User: The target is DhaM, the dihydroxyacetone kinase phosphoryl donor subunit from Macrococcus armenti.

Target sequence: MEILIVSHSEDVAKGTKVLLEQMAKDVVVKTTGGINGEIGTSIDDIIEMFDSVEGEAICFYDIGSSKMNIEMALEMNDYSNIHIAHYPVLEGAFLASVESILGKNTDEIFESLAQNFKEKIK

Starting nanobody, numbered sequentially along the chain: QVKLEESGGGLVQAGGSLRLSCAASGRWDAIFNAGWFRQTPGKERELVAAIEVAAGRTHYADSVKGRFTISRDNAKSTVYLQMNSLKPEDTAVYYCAAQTEEYDGFYWGPGTQVTVSS

Backbone model:
């Protein structure tokens, strides 16, 4: 199980990864964010990250334009192993990371997310 | 809101070219991404090409790379798909699609038929 973080800010994405790795030892976290040091997301970088995934993954994002780019990237190839989480990025990714280390599968993790967080609107 | 209408479809011989147009009415300035999808009977709709409207960055399915080119003209509120070296496998209904921040999902045009004969 891999945790994916997409953010408009490279620093937010990388900072989230560092937090998750310290709080959930041995979790696999991959990140993408920023465009040439500036705010934004890149569909090509998202695709590259998705192509690197081995097995199942849960993808978290910061805001709506990241979601739009993720949605477009998902249409480029068969990414049935990539599951988009519409939950708070920090708190949701932390829950998913801990439960992943405990050996829970995607369905169990999404049940926990739904029990603990309100789904994002939009 | 955004309304999309495709044009330029038709019958063409293999190896030929077509140019599809997607005219957008309403809030062109609200479109974040635009794209072309295609669908053959019995199959799911597949993305063929996408463009990030502000930046102009383009993305293509492997099956069309080097043959198809997506572009946009902001002054005409229009997205184009130039299709070269057409193959019978390119036969499909082609749909224009757009994403905006105000709407969860895609806006879709009604589609235009492209038929490539051998």
């Amino acid at each position: 199980m891999e945790i994916l973080i997409v953010s408009h800010s490279e620093d937010v994405a990388k900072g989230t990864k560092v937090l998750l790795e310290q709080m959930a030892k041995d979790v696999v976290v991959k990140t993408t964010g920023g465009i040439n040091g500036e705010i934004g997301t890149s569909i090509d970088d998202i695709i590259e990250m998705f192509d690197s995934v081995e097995g199942e993954a849960i993808c978290f994002y910061d805001i709506g334009s990241s979601k739009m780019n993720i949605e477009m990237a998902l249409e480029m190839n068969d990414y049935s192993n990539i599951h988009i989480a519409h939950y708070p990025v920090l708190e949701g990714a932390f829950l998913a990371s801990v439960e992943s280390i405990l050996g829970k599968n995607t369905d169990e993790i999404f049940e926990s997310l739904a029990q603990n967080f309100k789904e994002k609107i939009k | 809101q955004v309304k999309l209408e495709e044009s330029g479809g038709g019958l063409v011989q293999a190896g030929g070219s077509l140019r599809l147009s997607c005219a957008a009415s309403g809030r062109w300035d609200a479109i974040f991404n635009a794209g072309w999808f295609r669908q053959t009977p019995g199959k799911e709709r597949e993305l063929v090409a996408a463009i990030e409207v502000a930046a102009g960055r383009t993305h293509y399915a492997d099956s069309v790379k080097g043959r198809f080119t997506i572009s946009r003209d902001n002054a005409k509120s229009t997205v184009y798909l130039q299709m070269n070296s057409l193959k019978p496998e390119d036969t499909a209904v082609y749909y224009c699609a757009a994403q905006t921040e105000e709407y969860d999902g895609f806006y879709w045009g009604p589609g235009t038929q492209v038929t490539v004969s051998s």

Advisor: All structures and outcomes here are predictions from a structural model, plausible but not verified by measurement.

User: Tell me plainly whether F32→Y with F106→I helps or harms the nanobody's binding.

Advisor: It harms predicted binding badly, so the starting design remains the reference, the best so far. There, F32 in CDR1 rests against the target's S65, M68 and N69, while F106 in CDR3 covers target M72. Tyrosine adds a hydroxyl and isoleucine removes a flat ring, but the mutant has no reliable pose to show which matters.

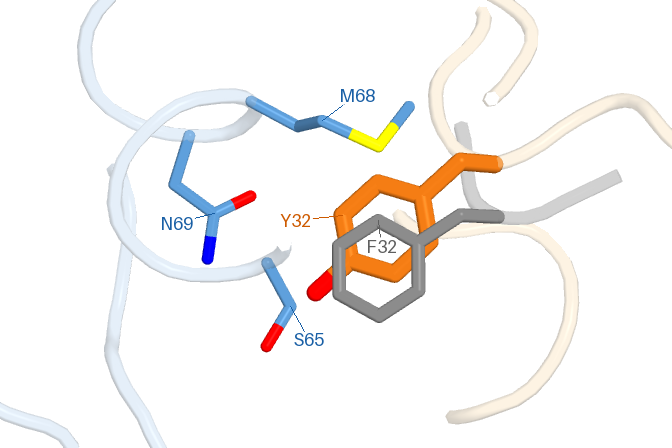
F32→Y beside target S65, M68 and N69, with the old side chain gray, the new one orange and target residues blue. Only one of the repeated predictions is pictured each time, with dashes for its possible hydrogen bonds; the text goes by what most predictions agree on, which may be fewer bonds.

User: Would N33→R with R57→N be a step backward?

Advisor: Yes, predicted binding worsens, and the reference stands. In CDR1, R33 keeps asparagine's contact with target M72 and hydrogen bond to N69, adding another to the M68 backbone. In CDR2, N57 gives up arginine's faint touch on target I35 and T41.

Elsewhere, binder R45 gains a salt bridge to target E75, among other new contacts, but binder F32, L47 and A50 lose their packing against target N69, E75 and M72, respectively. The added bonds may not make up for that disturbed fit.

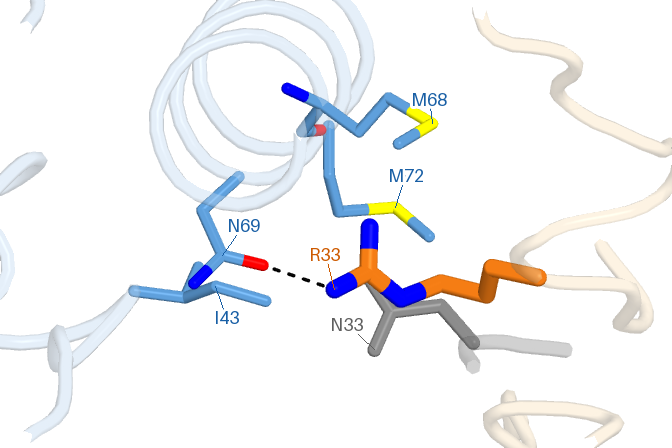
N33→R with target I43, M68, N69 and M72.

User: Would H59→A with Q99→Y likely compromise the hold on the target?

Advisor: Yes, the modelled hold is severely compromised. In the reference, H59 in CDR2 hydrogen-bonds to target D44 and lies against I43 and M76. Q99 in CDR3 packs against target M68 and hydrogen-bonds to its backbone and to E71. Alanine cannot supply histidine's bond, and tyrosine is much bulkier than glutamine. Either could explain why the mutant finds no clear placement.

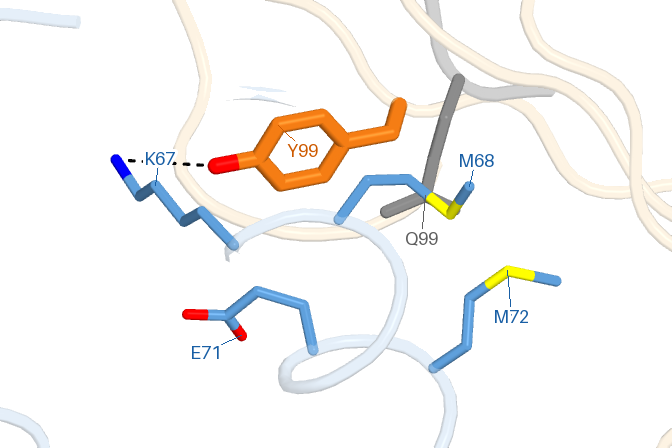
Q99→Y with target K67, M68, E71 and M72.

User: Are F32→L and Q99→M tolerated together without loss of affinity?

Advisor: No, predicted affinity falls sharply, and the binding mode becomes uncertain. Both replacements are hydrophobic, which might seem to suit the target's M68. However, methionine lacks the amide that binder Q99 uses for hydrogen bonding, a plausible cost that cannot be separated from leucine's effect.

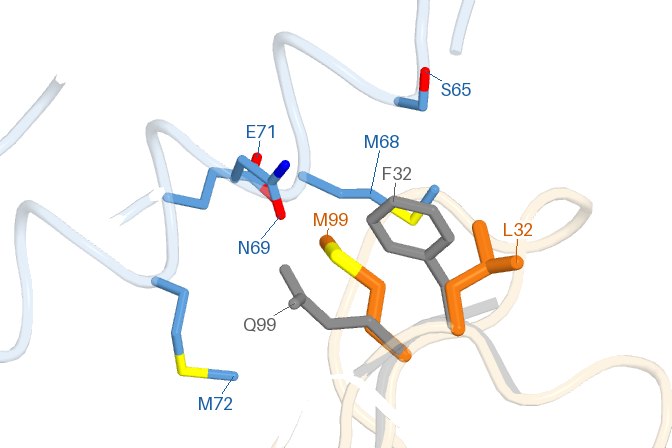
Q99→M and F32→L overlaid on the reference pose, with target S65, M68, N69, E71 and M72.

User: Quick question: does H59→V with Q99→V make it bind better?

Advisor: No, it is predicted to bind far worse, with no dependable pose. Valine is short and nonpolar, so it can reproduce neither binder H59's hydrogen bond to target D44 nor binder Q99's to the target M68 backbone.

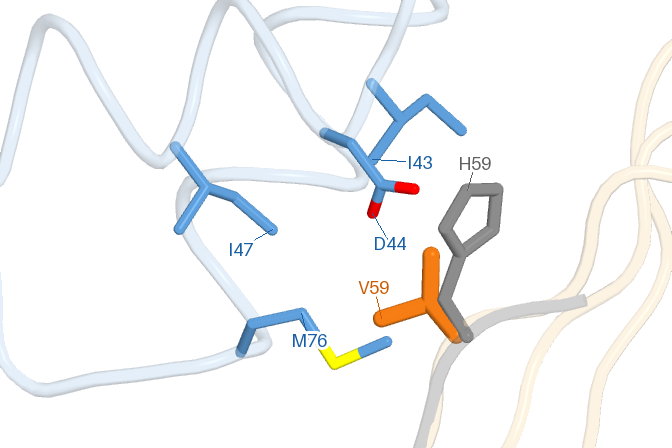
H59→V overlaid on the reference pose, with target I43, D44, I47 and M76.

User: Does F32→V with H59→F help or harm?

Advisor: It does great harm in the model, which cannot settle on a complex. Valine has less reach toward target S65 and M68. Phenylalanine keeps a ring at binder position 59, but without the nitrogens to bond with target D44. Either loss may contribute.

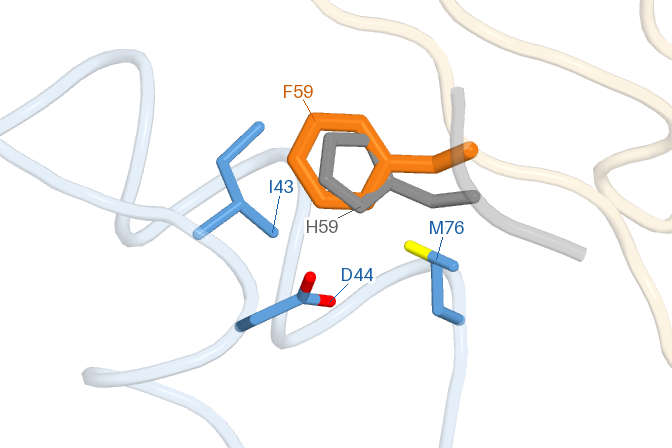
H59→F with target I43, D44 and M76.

User: Would R57→F with D104→G set the binder back?

Advisor: Yes, a long way, with no convincing arrangement predicted. Binder R57 only skims a target loop, whereas D104 in CDR3 forms a salt bridge with target K67. Glycine relieves the like-charge approach to target E71, but also erases that bridge and may loosen CDR3. Phenylalanine's share is unknown.

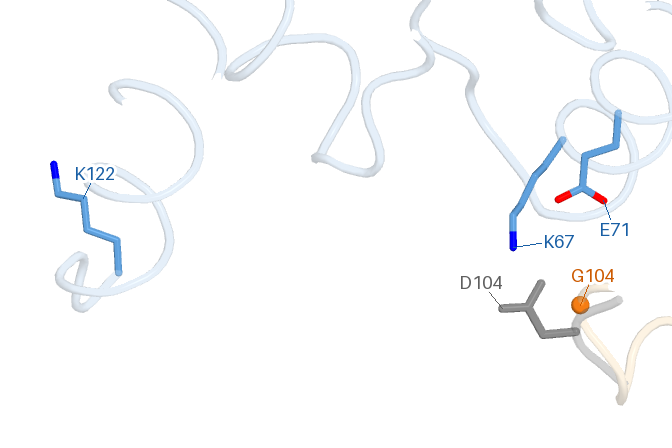
D104→G with target K67, E71 and K122.

User: Would E52→M with H59→K likely weaken the hold?

Advisor: Yes, the predicted hold weakens greatly. In the reference, E52 in CDR2 leans on target I43. Methionine could in principle do likewise, and lysine could pair with target D44, yet no trustworthy pose emerges. Suitable chemistry may not be enough when the side chain's shape changes.

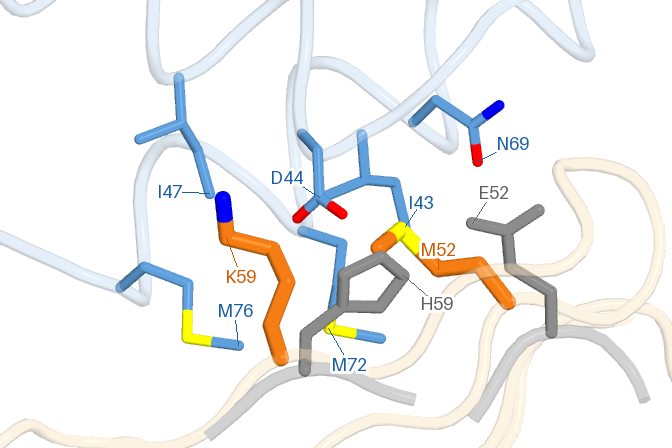
H59→K and E52→M overlaid on the reference pose, with target I43, D44, I47, N69, M72 and M76.

User: Is A34→V with T100→I tolerated without loss of affinity?

Advisor: Yes, and predicted affinity even improves. This mutant becomes the reference, carrying both replacements forward. Before and after, position 34 in CDR1 only grazes target M72, and position 100 in CDR3 only grazes M68. Binder Q99 actually loses its hydrogen bond to target E71, and binder E101 its packing on M68.

The contacts therefore don't explain the gain. The larger hydrophobic side chains might steady the binder's own loops, but neither can be credited alone.

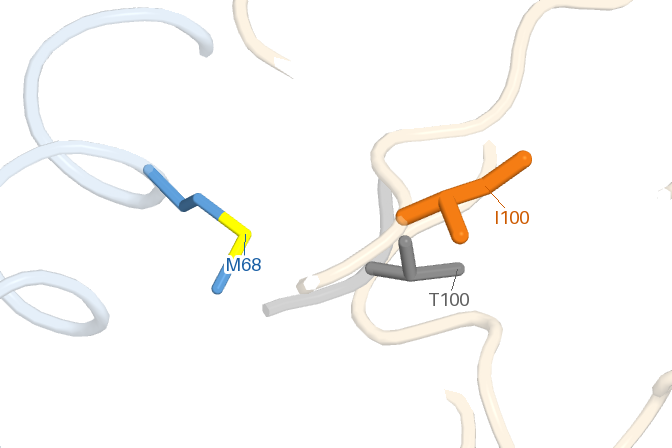
T100→I beside target M68.

User: Does E52→Y with R57→K make it bind better?

Advisor: No, computed binding is far worse than the new reference's, and the pose is unresolved. Lysine preserves the charge at a position that hardly meets the target, so suspicion falls more on tyrosine, whose ring may crowd target I43. That remains an inference.

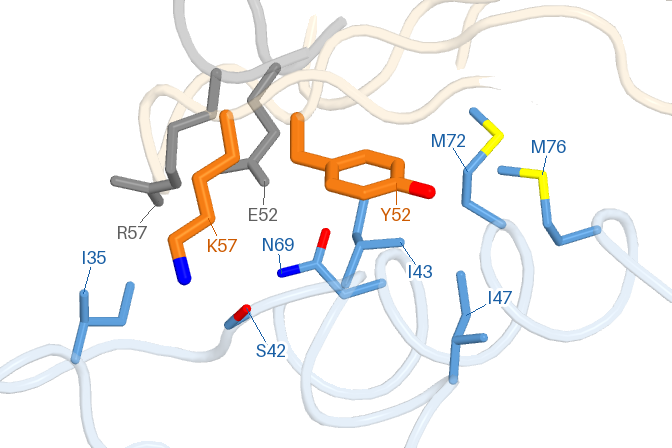
E52→Y and R57→K overlaid on the reference pose, with target I35, S42, I43, I47, N69, M72 and M76.

User: Plainly, does F32→H with V34→A help or harm?

Advisor: It harms predicted binding heavily, leaving no credible pose. Histidine puts a smaller, polar ring where binder F32 meets target S65 and M68, while alanine undoes half of the previous improvement's replacements. Their effects can't be told apart.

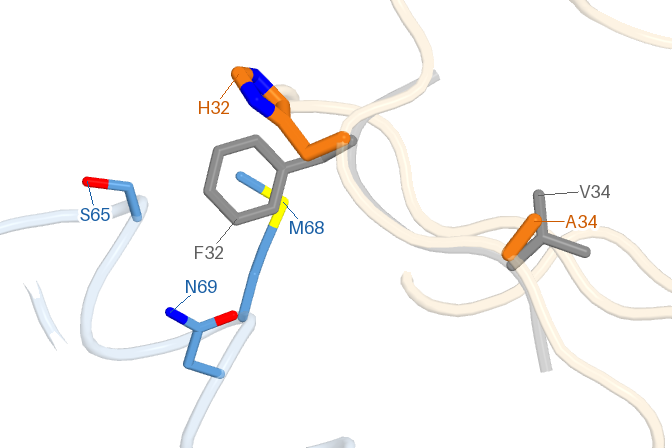
F32→H and V34→A overlaid on the reference pose, with target S65, M68 and N69.

User: Would R57→W with E101→D be a step backward?

Advisor: Yes, predicted binding declines, so the reference is unchanged. W57 packs against target I35 and D101 against target M68, where the old side chains only brushed them. Binder N33 also picks up target M72, and binder Q99 regains its bond to E71. However, binder E52 loses target I43. That helix contact may be worth more than the additions, though the contacts alone don't settle it.

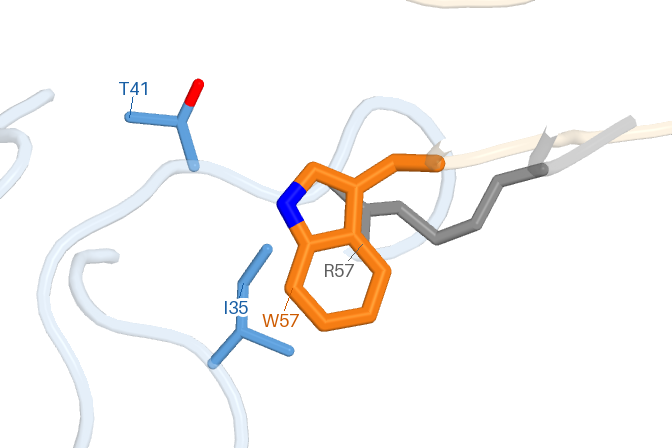
R57→W with target I35 and T41.

User: Would T58→S with G105→I likely compromise the hold?

Advisor: Yes, drastically, and the model cannot place the mutant with confidence. In the reference, T58 in CDR2 has only marginal contact with target D44, as does G105 in CDR3 with target E71. Those contacts explain little, but isoleucine might block a backbone shape that glycine allows.

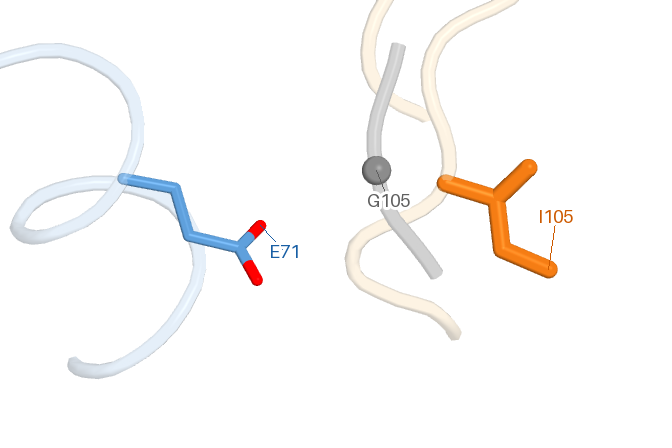
G105→I overlaid on the reference pose, beside target E71.

User: Can it take V34→L with F106→T without losing affinity?

Advisor: No, much of the predicted affinity is lost, along with any well-defined pose. Binder F106 lies across target M72 and E75 in the reference, a surface that small, polar threonine probably cannot cover. Leucine might also fit poorly in valine's place.

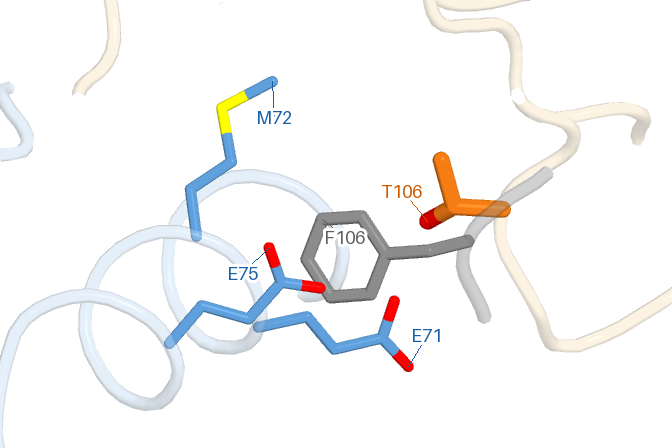
F106→T with target E71, M72 and E75.

User: Quick question: does A30→S with Q99→K improve binding?

Advisor: No, predicted binding is far worse. Position 30 in CDR1 makes no lasting target contact either way. K99 still packs against target M68 and gains a salt bridge to E71, but drops glutamine's M72 contact and hydrogen bond to the M68 backbone. Binder E52 trades target I43 for a bond to N69, while binder N33 and F37 gain contact with M72. The new charge pair seems a poor exchange for the original fit.

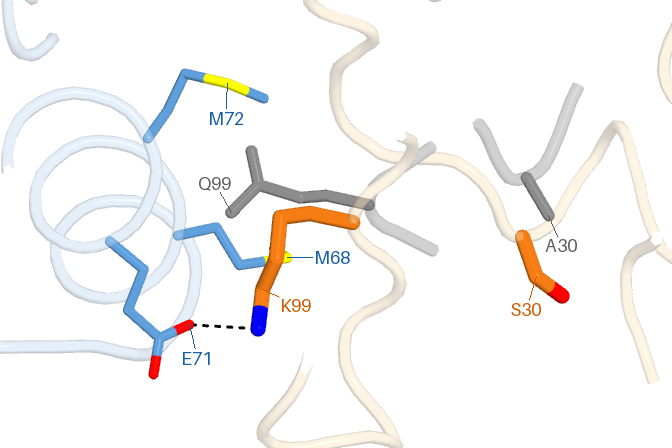
Q99→K and A30→S with target M68, E71 and M72.

User: Does N33→D with F106→Y help or harm?

Advisor: It harms modelled binding severely, and no stable placement appears. Aspartate loses the hydrogen-bond donor that binder N33 can offer target N69, and brings negative charge to an already acidic face. Tyrosine adds a hydroxyl near target M72 and E75. Both look modest, but either could be costly.

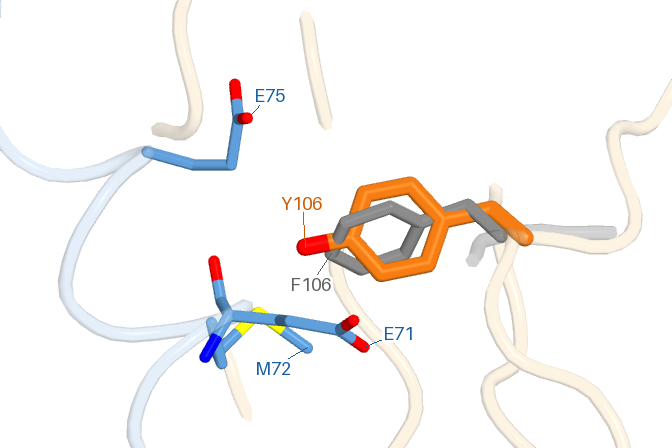
F106→Y overlaid on the reference pose, with target E71, M72 and E75.

User: Would N33→S with R57→I be a step backward?

Advisor: Yes, a large one in the prediction, with the pose left in doubt. Serine may be too short to keep binder N33's hydrogen bond to target N69. Isoleucine removes a charge near target I35 and T41, with unknown effect.

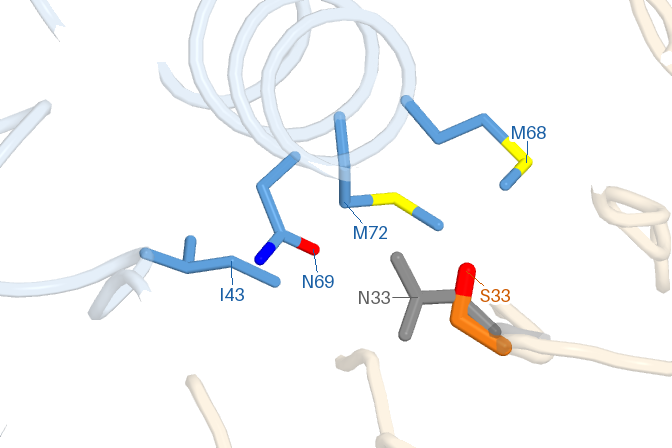
N33→S overlaid on the reference pose, with target I43, M68, N69 and M72.

User: Would A50→W with H59→Y likely compromise the hold?

Advisor: Yes, the hold is expected to suffer greatly, and no reliable complex forms in the model. A50 in CDR2 sits directly against target M72, probably leaving too little room for tryptophan. Tyrosine also extends further than histidine and may miss the bond to target D44.

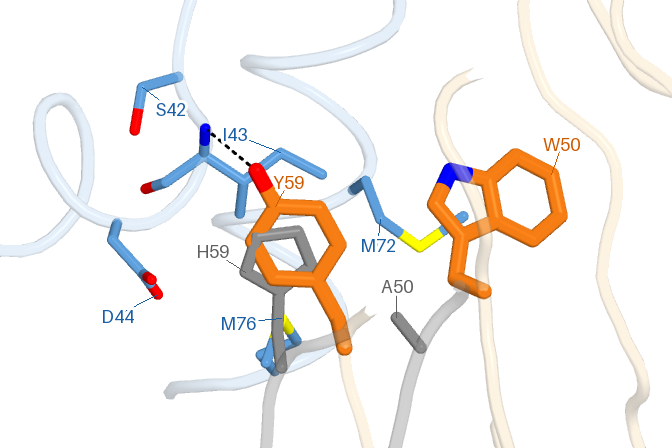
H59→Y and A50→W with target S42, I43, D44, M72 and M76.

User: Is F32→Q with A50→P tolerated without loss of affinity?

Advisor: Yes, and predicted affinity improves greatly, making this mutant the reference. Q32 keeps phenylalanine's packing against target S65 and M68, and its amide adds hydrogen bonds to the S65 backbone and N69. P50 extends alanine's contact with target M72 to I43 and M76. Binder F37 also gains M72, and binder E52 bonds to the I43 backbone.

Glutamine seems to satisfy polar groups that phenylalanine could only cover, while proline's compact ring appears to fill a hydrophobic hollow. The credit belongs to the pair.

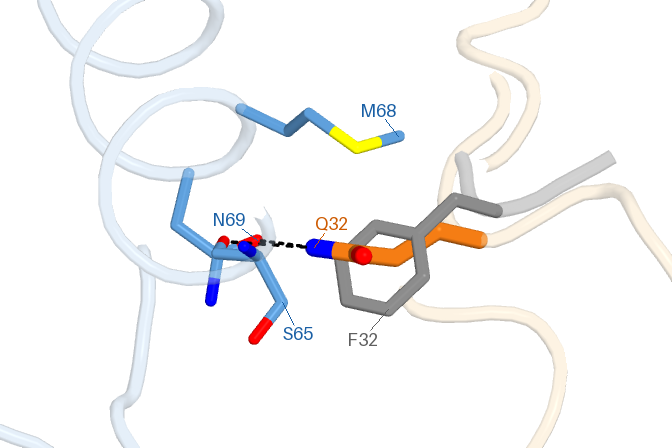
F32→Q with target S65, M68 and N69.

User: Which design is best overall?

Advisor: That last mutant, carrying F32→Q, A34→V, A50→P and T100→I. It has a confidently modelled interface and is predicted to bind far better than the start.

Final sequence: QVKLEESGGGLVQAGGSLRLSCAASGRWDAIQNVGWFRQTPGKERELVAPIEVAAGRTHYADSVKGRFTISRDNAKSTVYLQMNSLKPEDTAVYYCAAQIEEYDGFYWGPGTQVTVSS

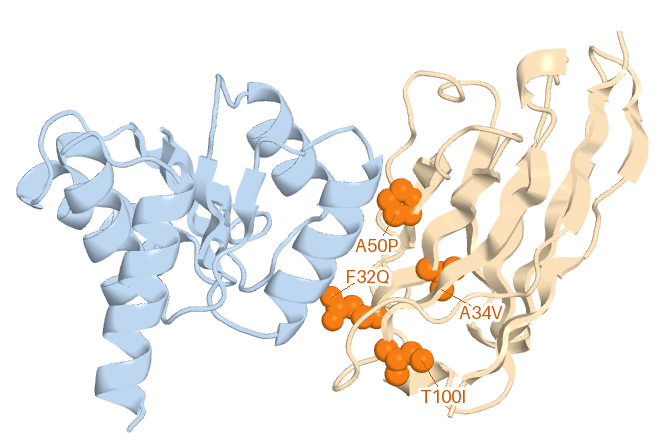
The whole final complex, with the target pale blue, the binder pale orange and side chains that differ from the start as orange spheres.

User: What does this target want from a binder?

Advisor: The predictions favor close hydrophobic packing on its helices around M72, I43 and M76, bordered by well-placed polar groups. On the binder, that means compact P50, aromatic F106, and framework F37 and L47, which also meet target E75.

Around that core, they favor amides at binder positions 32, 33 and 99, bonding to target N69 and the S65 and M68 backbone. Binder H59 bonds to target D44, binder E52 packs against and bonds to target I43, and binder D104 pairs with target K67. V34 and I100 are worth keeping, though their role is unexplained.

The predictions argue against large rings at binder positions 50 and 52, replacing N33, H59, Q99 or F106, and chasing salt bridges or peripheral contacts at the expense of central packing. Every mutant pairs two replacements, so these preferences for individual positions remain inferences.